Nanobody variants against the circadian clock protein KaiB

The target is the bacterial circadian clock protein KaiB.

Target sequence: MYELYLFIAGDSPKSRQALANIQRLTEHHLAGRYTLTVVDIQQHPERAQEEGLIGVPMLLKKSPGLVRRLVGDLSDQERVLKALGLA

Starting nanobody, numbered sequentially along the chain: EVQLVESGGGLVQPGGSLTLSCAASGSIFSLYYMAWYRQAPGKKRELVAGIGPDGSTFYMDSVKGRFTISRDNAKNSVYLQMNSLRAEDTAVYYCAALDEWAEEDPMYWGQGTLVTVSS

Backbone model:
């Protein structure tokens, strides 16, 4: 079971693109095997320090395996798959 | 490896302005996501603003409209222009960099520069 978070800072084109990209990727590769939680850091500023957030949007894989972080709109699917351990 | 050195901190009156600089060493600075954090005494370090390699920026609501982050890749530097300063902006300000290619310890931090806003 993959535990995934997408951190955003309000509504932006980059955040909308990142969400669309990760949703599509997880439905194709992880159907039924993931949770995805969207966190707006403007509403939850305390999470930035705890999660080591430096940029938004940011994908965080908390489990399985090593924690991984990817910043950006997640348009490079091969890079995202590699970070998730799927390529 | 990246080393970060902040400068430009000091004492300023409320309503004043100050520019912070962060000089980075490293061969691929232009690829890094960069951010400013700050830490007031007795509080957790908090994110202030960030800037991506493509120059895109974001700001936390507490500073939006008052602070501007920028970068100059030719000088390997990131700046934080702080305007309309308030007492609650008093903190040690830290520059941070994320190397997405590193698998362990992906963030680099500077030593910080103190900003004091006091009448």
């Amino acid at each position: 079971m993959y535990e995934l978070y997408l951190f955003i800072a309000g509504d932006s084109p980059k955040s909308r693109q990142a969400l669309a990209n990760i949703q599509r990727l997880t439905e194709h590769h992880l159907a039924g095997r993931y949770t995805l939680t969207v966190v707006d850091i403007q509403q939850h500023p305390e999470r930035a320090q705890e999660e080591g957030l430096i940029g938004v949007p940011m994908l965080l894989k908390k489990s399985p395996g090593l924690v991984r972080r990817l910043v950006g709109d997640l348009s490079d699917q091969e890079r995202v798959l590699k970070a998730l351990g799927l390529a | 490896e990246v080393q970060l050195v902040e400068s430009g901190g000091g004492l300023v009156q409320p309503g004043g302005s100050l520019t912070l600089s962060c000089a980075a060493s490293g061969s691929i600075f232009s690829l890094y996501y960069m951010a400013w954090y700050r830490q007031a005494p007795g509080k957790k370090r908090e994110l202030v603003a960030g800037i991506g390699p493509d120059g895109s920026t974001f700001y936390m609501d507490s500073v939006k409209g008052r602070f501007t982050i920028s970068r100059d890749n030719a000088k390997n530097s990131v700046y934080l222009q702080m305007n309309s300063l308030r007492a609650e902006d008093t903190a040690v300000y830290y520059c941070a960099a994320l190397d997405e290619w590193a698998e362990e310890d992906p963030m680099y931090w500077g030593q910080g520069t103190l900003v004091t806003v006091s009448s």

All structures and binding effects here are computed rather than measured, so they may be mistaken.

1. Does the mutant with A to L at position 35 bind KaiB more tightly than the starting design? Result: No, it is predicted to bind less tightly. The binder's A35, in CDR1, rests against target I54, and with leucine there the complex cannot be placed reliably. The larger side chain may not fit, though there are no contacts to confirm this. The starting design remains the current lead.

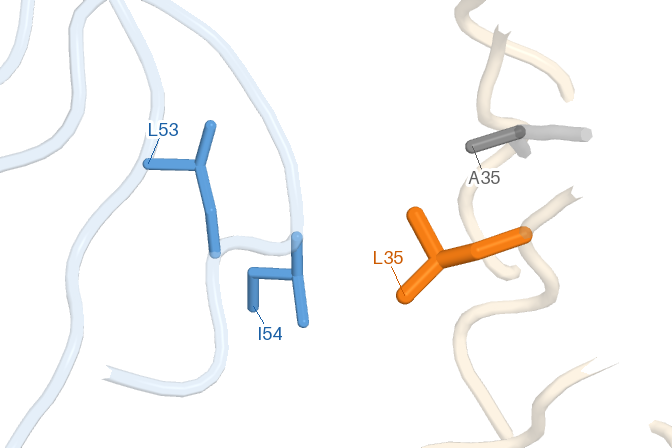
A to L at position 35 beside target L53 and I54, with the old side chain gray, the new one orange and target residues blue. Dashes in these pictures mark polar contacts in a single prediction; only those that persist from model to model count as bonds in the text.

2. Would E to D at position 100 be expected to raise or lower binding? Result: Neither; binding likely stays about the same. Either acid at this CDR3 position forms a salt bridge with target R79. The shorter aspartate loses a hydrogen bond to the target's V71 backbone, but its own backbone bonds to target R68, and binder D105 pairs with target R69. These changes may cancel out. The substitution is not kept.

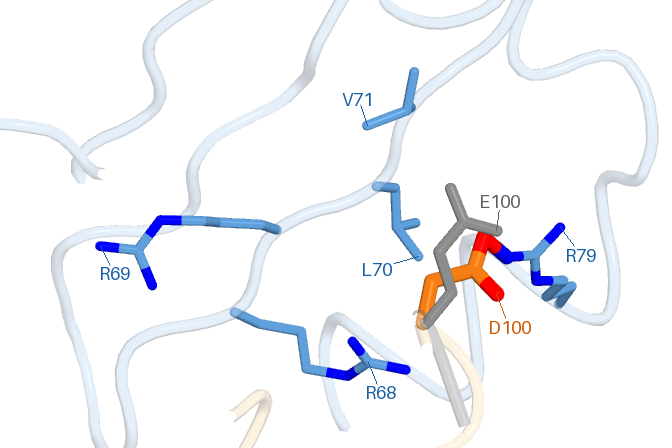
E to D at position 100, with target R68, R69, L70, V71 and R79.

3. Suppose A to Y at position 96 is introduced. What happens to binding? Result: Predicted binding stays put. Alanine, at the base of CDR3, only grazes target I54, whereas tyrosine lies against target G52 and I54 and hydrogen-bonds to the G52 backbone. Binder L98 and D105 gain contacts with target R69, but binder R45 and M107 let go of target Q49 and G52, respectively. The gains seem to be offset, and alanine stays.

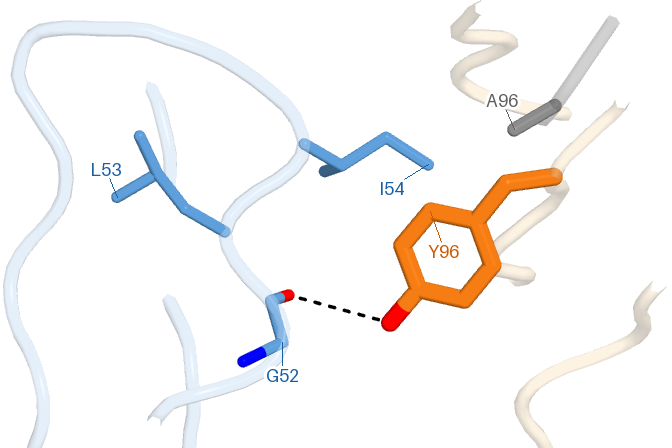
A to Y at position 96, with target G52, L53 and I54.

4. With F to Y at position 58, does the binder become less sticky toward KaiB? Result: No, it is modelled as about equally sticky. Both rings at this CDR2 position cover target I54, G55 and V56. Tyrosine adds hydrogen bonds to the backbone of I54 and G55, which may only repay the cost of taking its hydroxyl out of water. The current lead is unchanged.

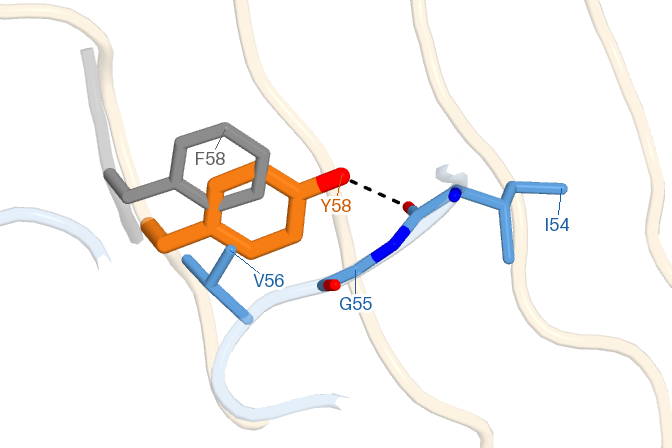
F to Y at position 58, with target I54, G55 and V56.

5. How would binding shift if the binder took on D to Q at position 105? Result: It is predicted to strengthen. In the current lead, this CDR3 aspartate has no lasting contact with KaiB. Glutamine lies along target R68 and R69 and hydrogen-bonds to the R69 backbone, while the backbone of binder E103 gains a bond to R68. The longer, neutral side chain plausibly supplies both reach and a hydrogen-bond donor. This mutant becomes the current lead.

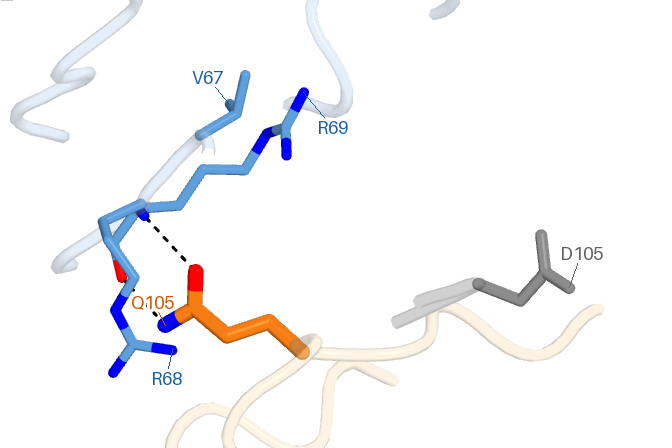
D to Q at position 105, with the old binder overlaid on the new pose beside target V67, R68 and R69.

6. Does the mutant with Y to H at position 33 bind more tightly than the current lead? Result: Yes, it is predicted to bind more tightly. Both CDR1 rings touch target I54 and V71, and histidine gives up tyrosine's hydrogen bond to the V71 backbone. The contacts do not explain the gain, although a smaller ring may sit more comfortably here. H33 is carried forward alongside Q105.

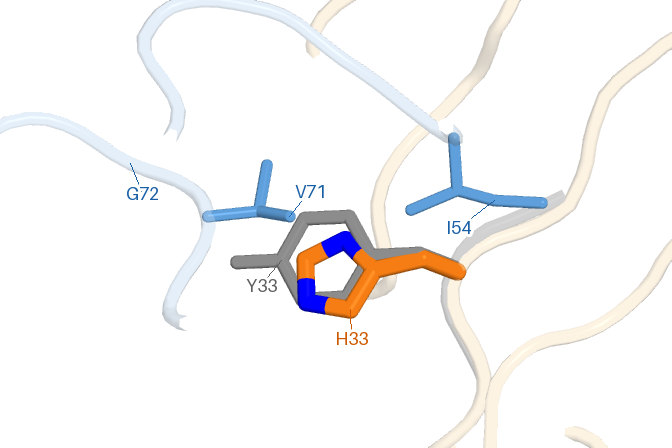
Y to H at position 33, with target I54, V71 and G72.

7. On this updated lead, would F to Y at position 58 raise or lower binding? Result: Neither; computed binding is about the same. Either ring now leans on target V56. In the mutant, binder D54 and S56 lose their links to target K14, and binder M60 leaves target P45, with no clear penalty. The hydroxyl again seems to offer no net benefit, and phenylalanine stays.

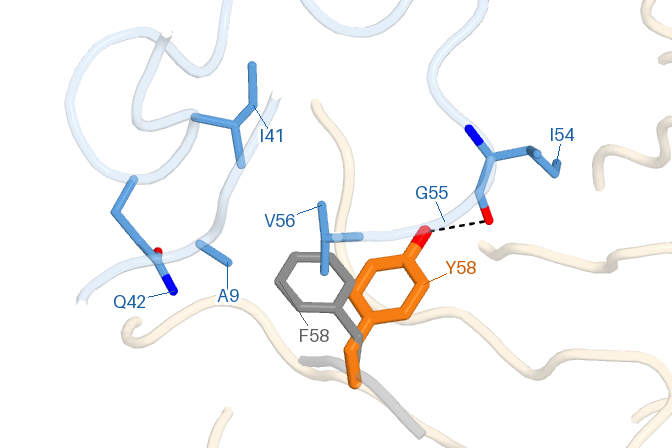
F to Y at position 58, with target A9, I41, Q42, I54, G55 and V56.

8. What happens to binding if Q to N at position 105 is introduced? Result: Predicted binding decreases. Asparagine keeps the hydrogen bond to the target's R69 backbone but, being a carbon shorter, no longer nestles against R68 and R69. Elsewhere, binder L98 gains contact with target R69 and binder M60 loses target Q42. The hydrogen bond alone appears insufficient, and glutamine is retained.

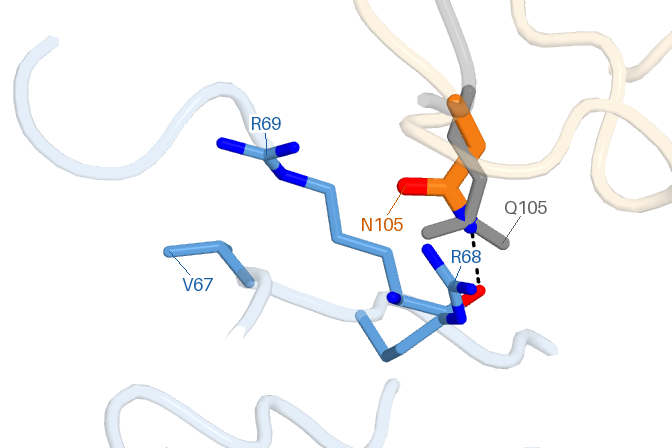
Q to N at position 105, with target V67, R68 and R69.

9. Does S to E at position 56 make the binder less sticky? Result: No, it is expected to be about as sticky. This CDR2 serine hydrogen-bonds to target K14, while glutamate rests against that lysine and forms a salt bridge. Binder W109 also meets target Q49. Charged groups are costly to pull from water, which may be why the new pair does no better. Serine stays.

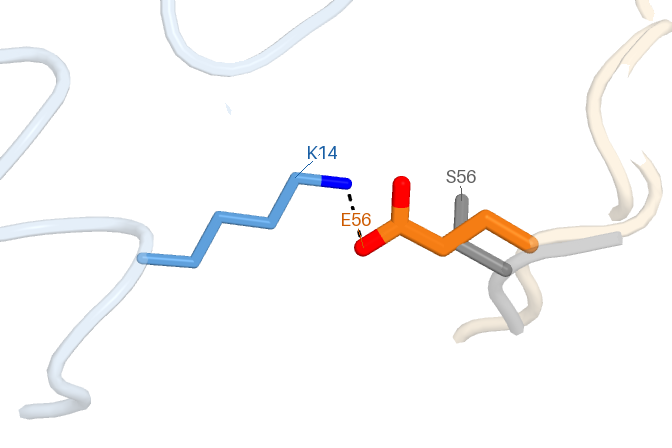
S to E at position 56, with target K14.

10. How would binding shift with Y to D at position 59? Result: It is predicted to hold about steady. This CDR2 residue hydrogen-bonds to target Q42 through its backbone, which probably explains why a very different side chain is tolerated. Binder W109 picks up target Q49, and the backbone of binder A102 loses its bond to target R68. The substitution is not carried forward.

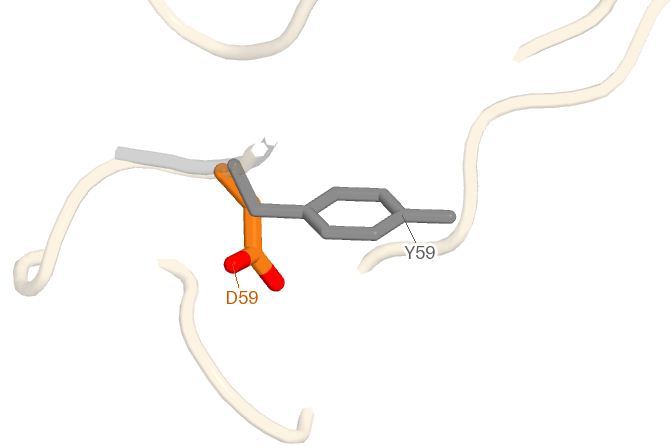
Y to D at position 59, with no target residue near enough to be drawn.

11. Does the mutant with H to M at position 33 hold KaiB more tightly than the current lead does? Result: No, less tightly, according to the prediction. Methionine still touches target I54 and V71. Binder W109 gains target Q49, but binder D54 and S56 both lose target K14. A compact ring may support the neighbouring CDR2 loop better than a flexible chain does. Histidine is retained.

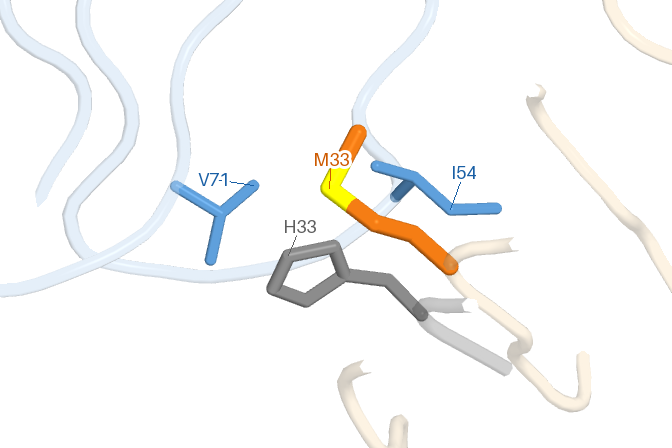
H to M at position 33, with target I54 and V71.

12. Would A to F at position 35 be expected to raise or lower binding? Result: Lower it, by a large predicted margin. Phenylalanine touches target I54 as alanine does, but the binder's framework residue Y37 loses its hydrogen bonds to the backbone of target A48 and L53, along with its contact with Q49. New contacts from binder F58, M60 and E100 do not compensate. Together with the leucine mutant, this suggests there is little room at position 35. Alanine stays.

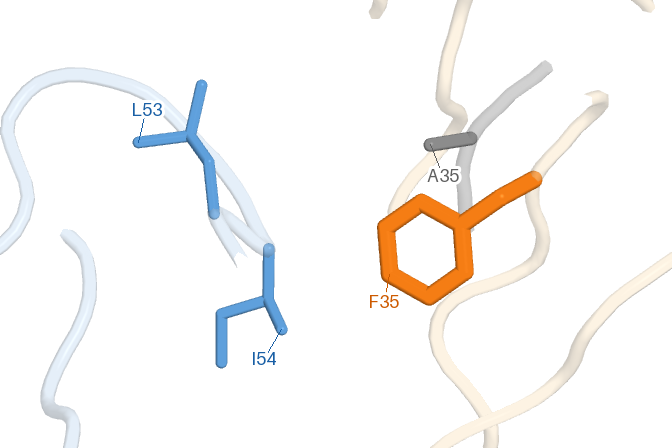
A to F at position 35, with target L53 and I54.

13. Suppose the binder carries F to R at position 58. What happens to binding? Result: Predicted binding drops sharply. Arginine still reaches target V56, and binder K44 gains target E46. However, binder D54 and S56 part from target K14, and binder Y59 loses its backbone bond to target Q42. Since tyrosine is tolerated even when the K14 links go, the likelier cause is swapping an aromatic ring for a flexible, charged chain on a nonpolar patch. The mutant is set aside.

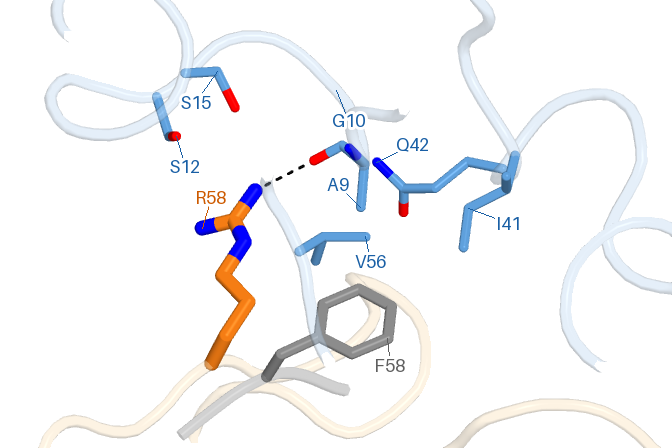
F to R at position 58, with target residues including A9, I41, Q42 and V56.

14. With Q to M at position 105, does the binder become less sticky? Result: Yes, it is modelled as less sticky. Methionine stays against target R68 but loses both the contact with R69 and the hydrogen bond to its backbone. Binder M60, E100 and A102 also lose contacts with target Q42, L70 and R68, respectively. Read alongside aspartate and asparagine, this suggests that length and an amide are both needed. Glutamine stays.

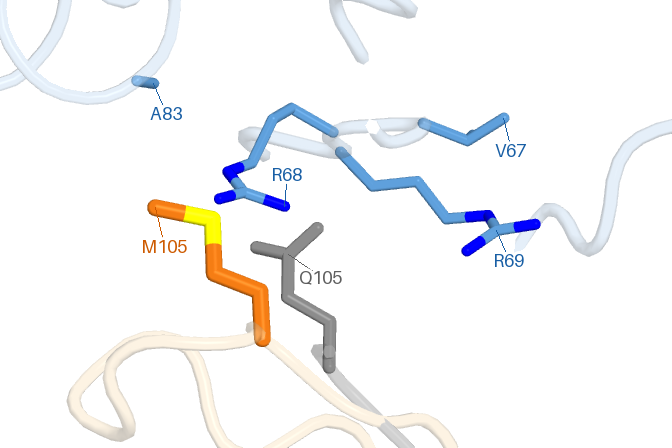
Q to M at position 105, with target V67, R68, R69 and A83.

15. How would binding shift if the binder took on A to P at position 97? Result: It is predicted to weaken greatly. Alanine, near the start of CDR3, only brushes target I54, and the proline mutant yields no trustworthy bound arrangement. Proline restricts the backbone and lacks an amide hydrogen, so it may distort the strand leading into the loop. The current lead stands.

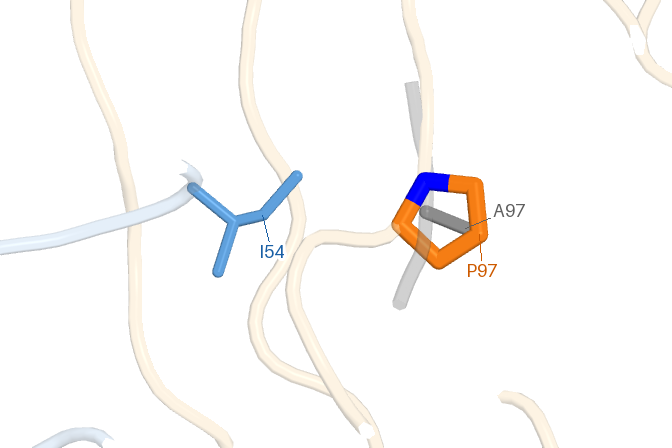
A to P at position 97, with the mutant overlaid on the earlier design's pose beside target I54.

16. Does the mutant with M to V at position 107 bind more tightly than the current lead? Result: Yes, it is predicted to bind far more tightly. This CDR3 methionine touches target G52 and I54. Valine keeps only I54, and binder A102 loses its backbone bond to target R68, so the contacts do not account for the gain. A short, branched side chain might fit I54 with less loss of freedom, or steady the loop. This mutant becomes the current lead.

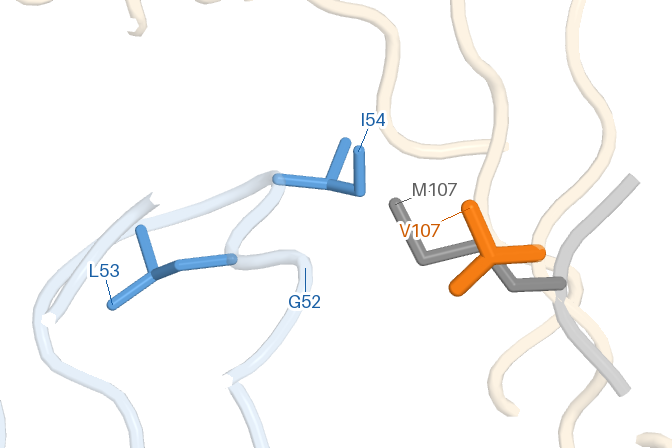
M to V at position 107, with target G52, L53 and I54.

17. Relative to the current lead, would G to N at position 50 raise or lower binding? Result: It is expected to lower it substantially. Glycine, in CDR2, makes only glancing contact with target I54, while asparagine presses on I54 and G55. Binder Y37, R45 and F58 gain contacts, but binder L47 leaves target A48, and binder D54 and S56 lose target K14. A side chain here may crowd the interface and push its neighbours out of position. Glycine is retained.

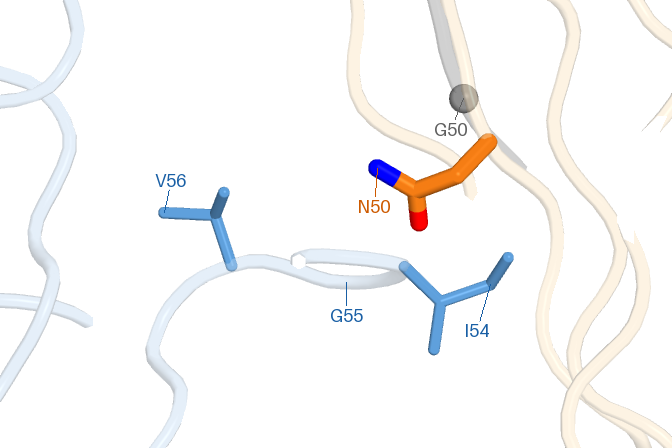
G to N at position 50, with target I54, G55 and V56.

The best design overall combines Y to H at position 33, D to Q at position 105 and M to V at position 107. It is predicted to bind far better than the starting nanobody, and its interface is modelled with confidence.

Final sequence: EVQLVESGGGLVQPGGSLTLSCAASGSIFSLYHMAWYRQAPGKKRELVAGIGPDGSTFYMDSVKGRFTISRDNAKNSVYLQMNSLRAEDTAVYYCAALDEWAEEQPVYWGQGTLVTVSS

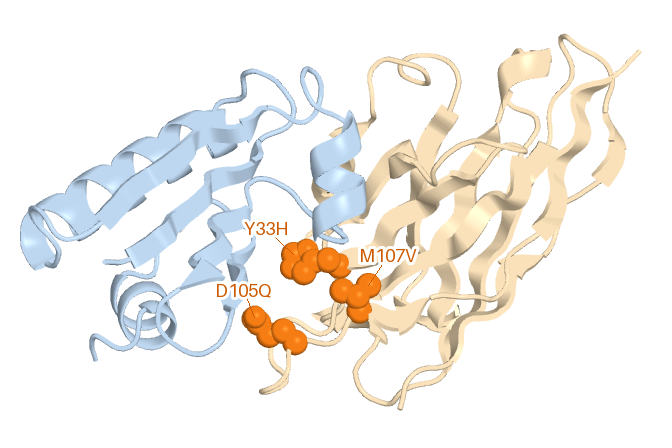
The final complex, with KaiB pale blue, the binder pale orange and the side chains that differ from the start as orange spheres.

What does KaiB want from a binder? The predictions favor a close, uncrowded nonpolar fit around target I54, supplied by binder A35, F58, L98 and V107. They prefer valine to methionine at position 107, an aromatic ring at 58, and histidine over tyrosine or methionine at 33, beside target V71. At binder position 105 they favor glutamine, which both lies along target R68 and R69 and bonds to the R69 backbone.

Polar contacts surround this patch in the modelled complex. Binder Y37 bonds to the backbone of target A48 and L53, binder D54 and S56 hold target K14, binder E100 pairs with target R79, and the backbone of binder Y59 and D61 meets target Q42. Framework residues L47 and M60 add packing nearby. This rim allows some latitude, since glutamate at 56 and aspartate at 59 or 100 each leave predicted binding about the same.

The predictions argue against bulk at binder position 35, asparagine in place of glycine at 50, arginine at 58 and proline at 97. They also suggest that extra contacts are no guarantee of tighter binding: near target I54, a smaller side chain often fares better than one that touches more.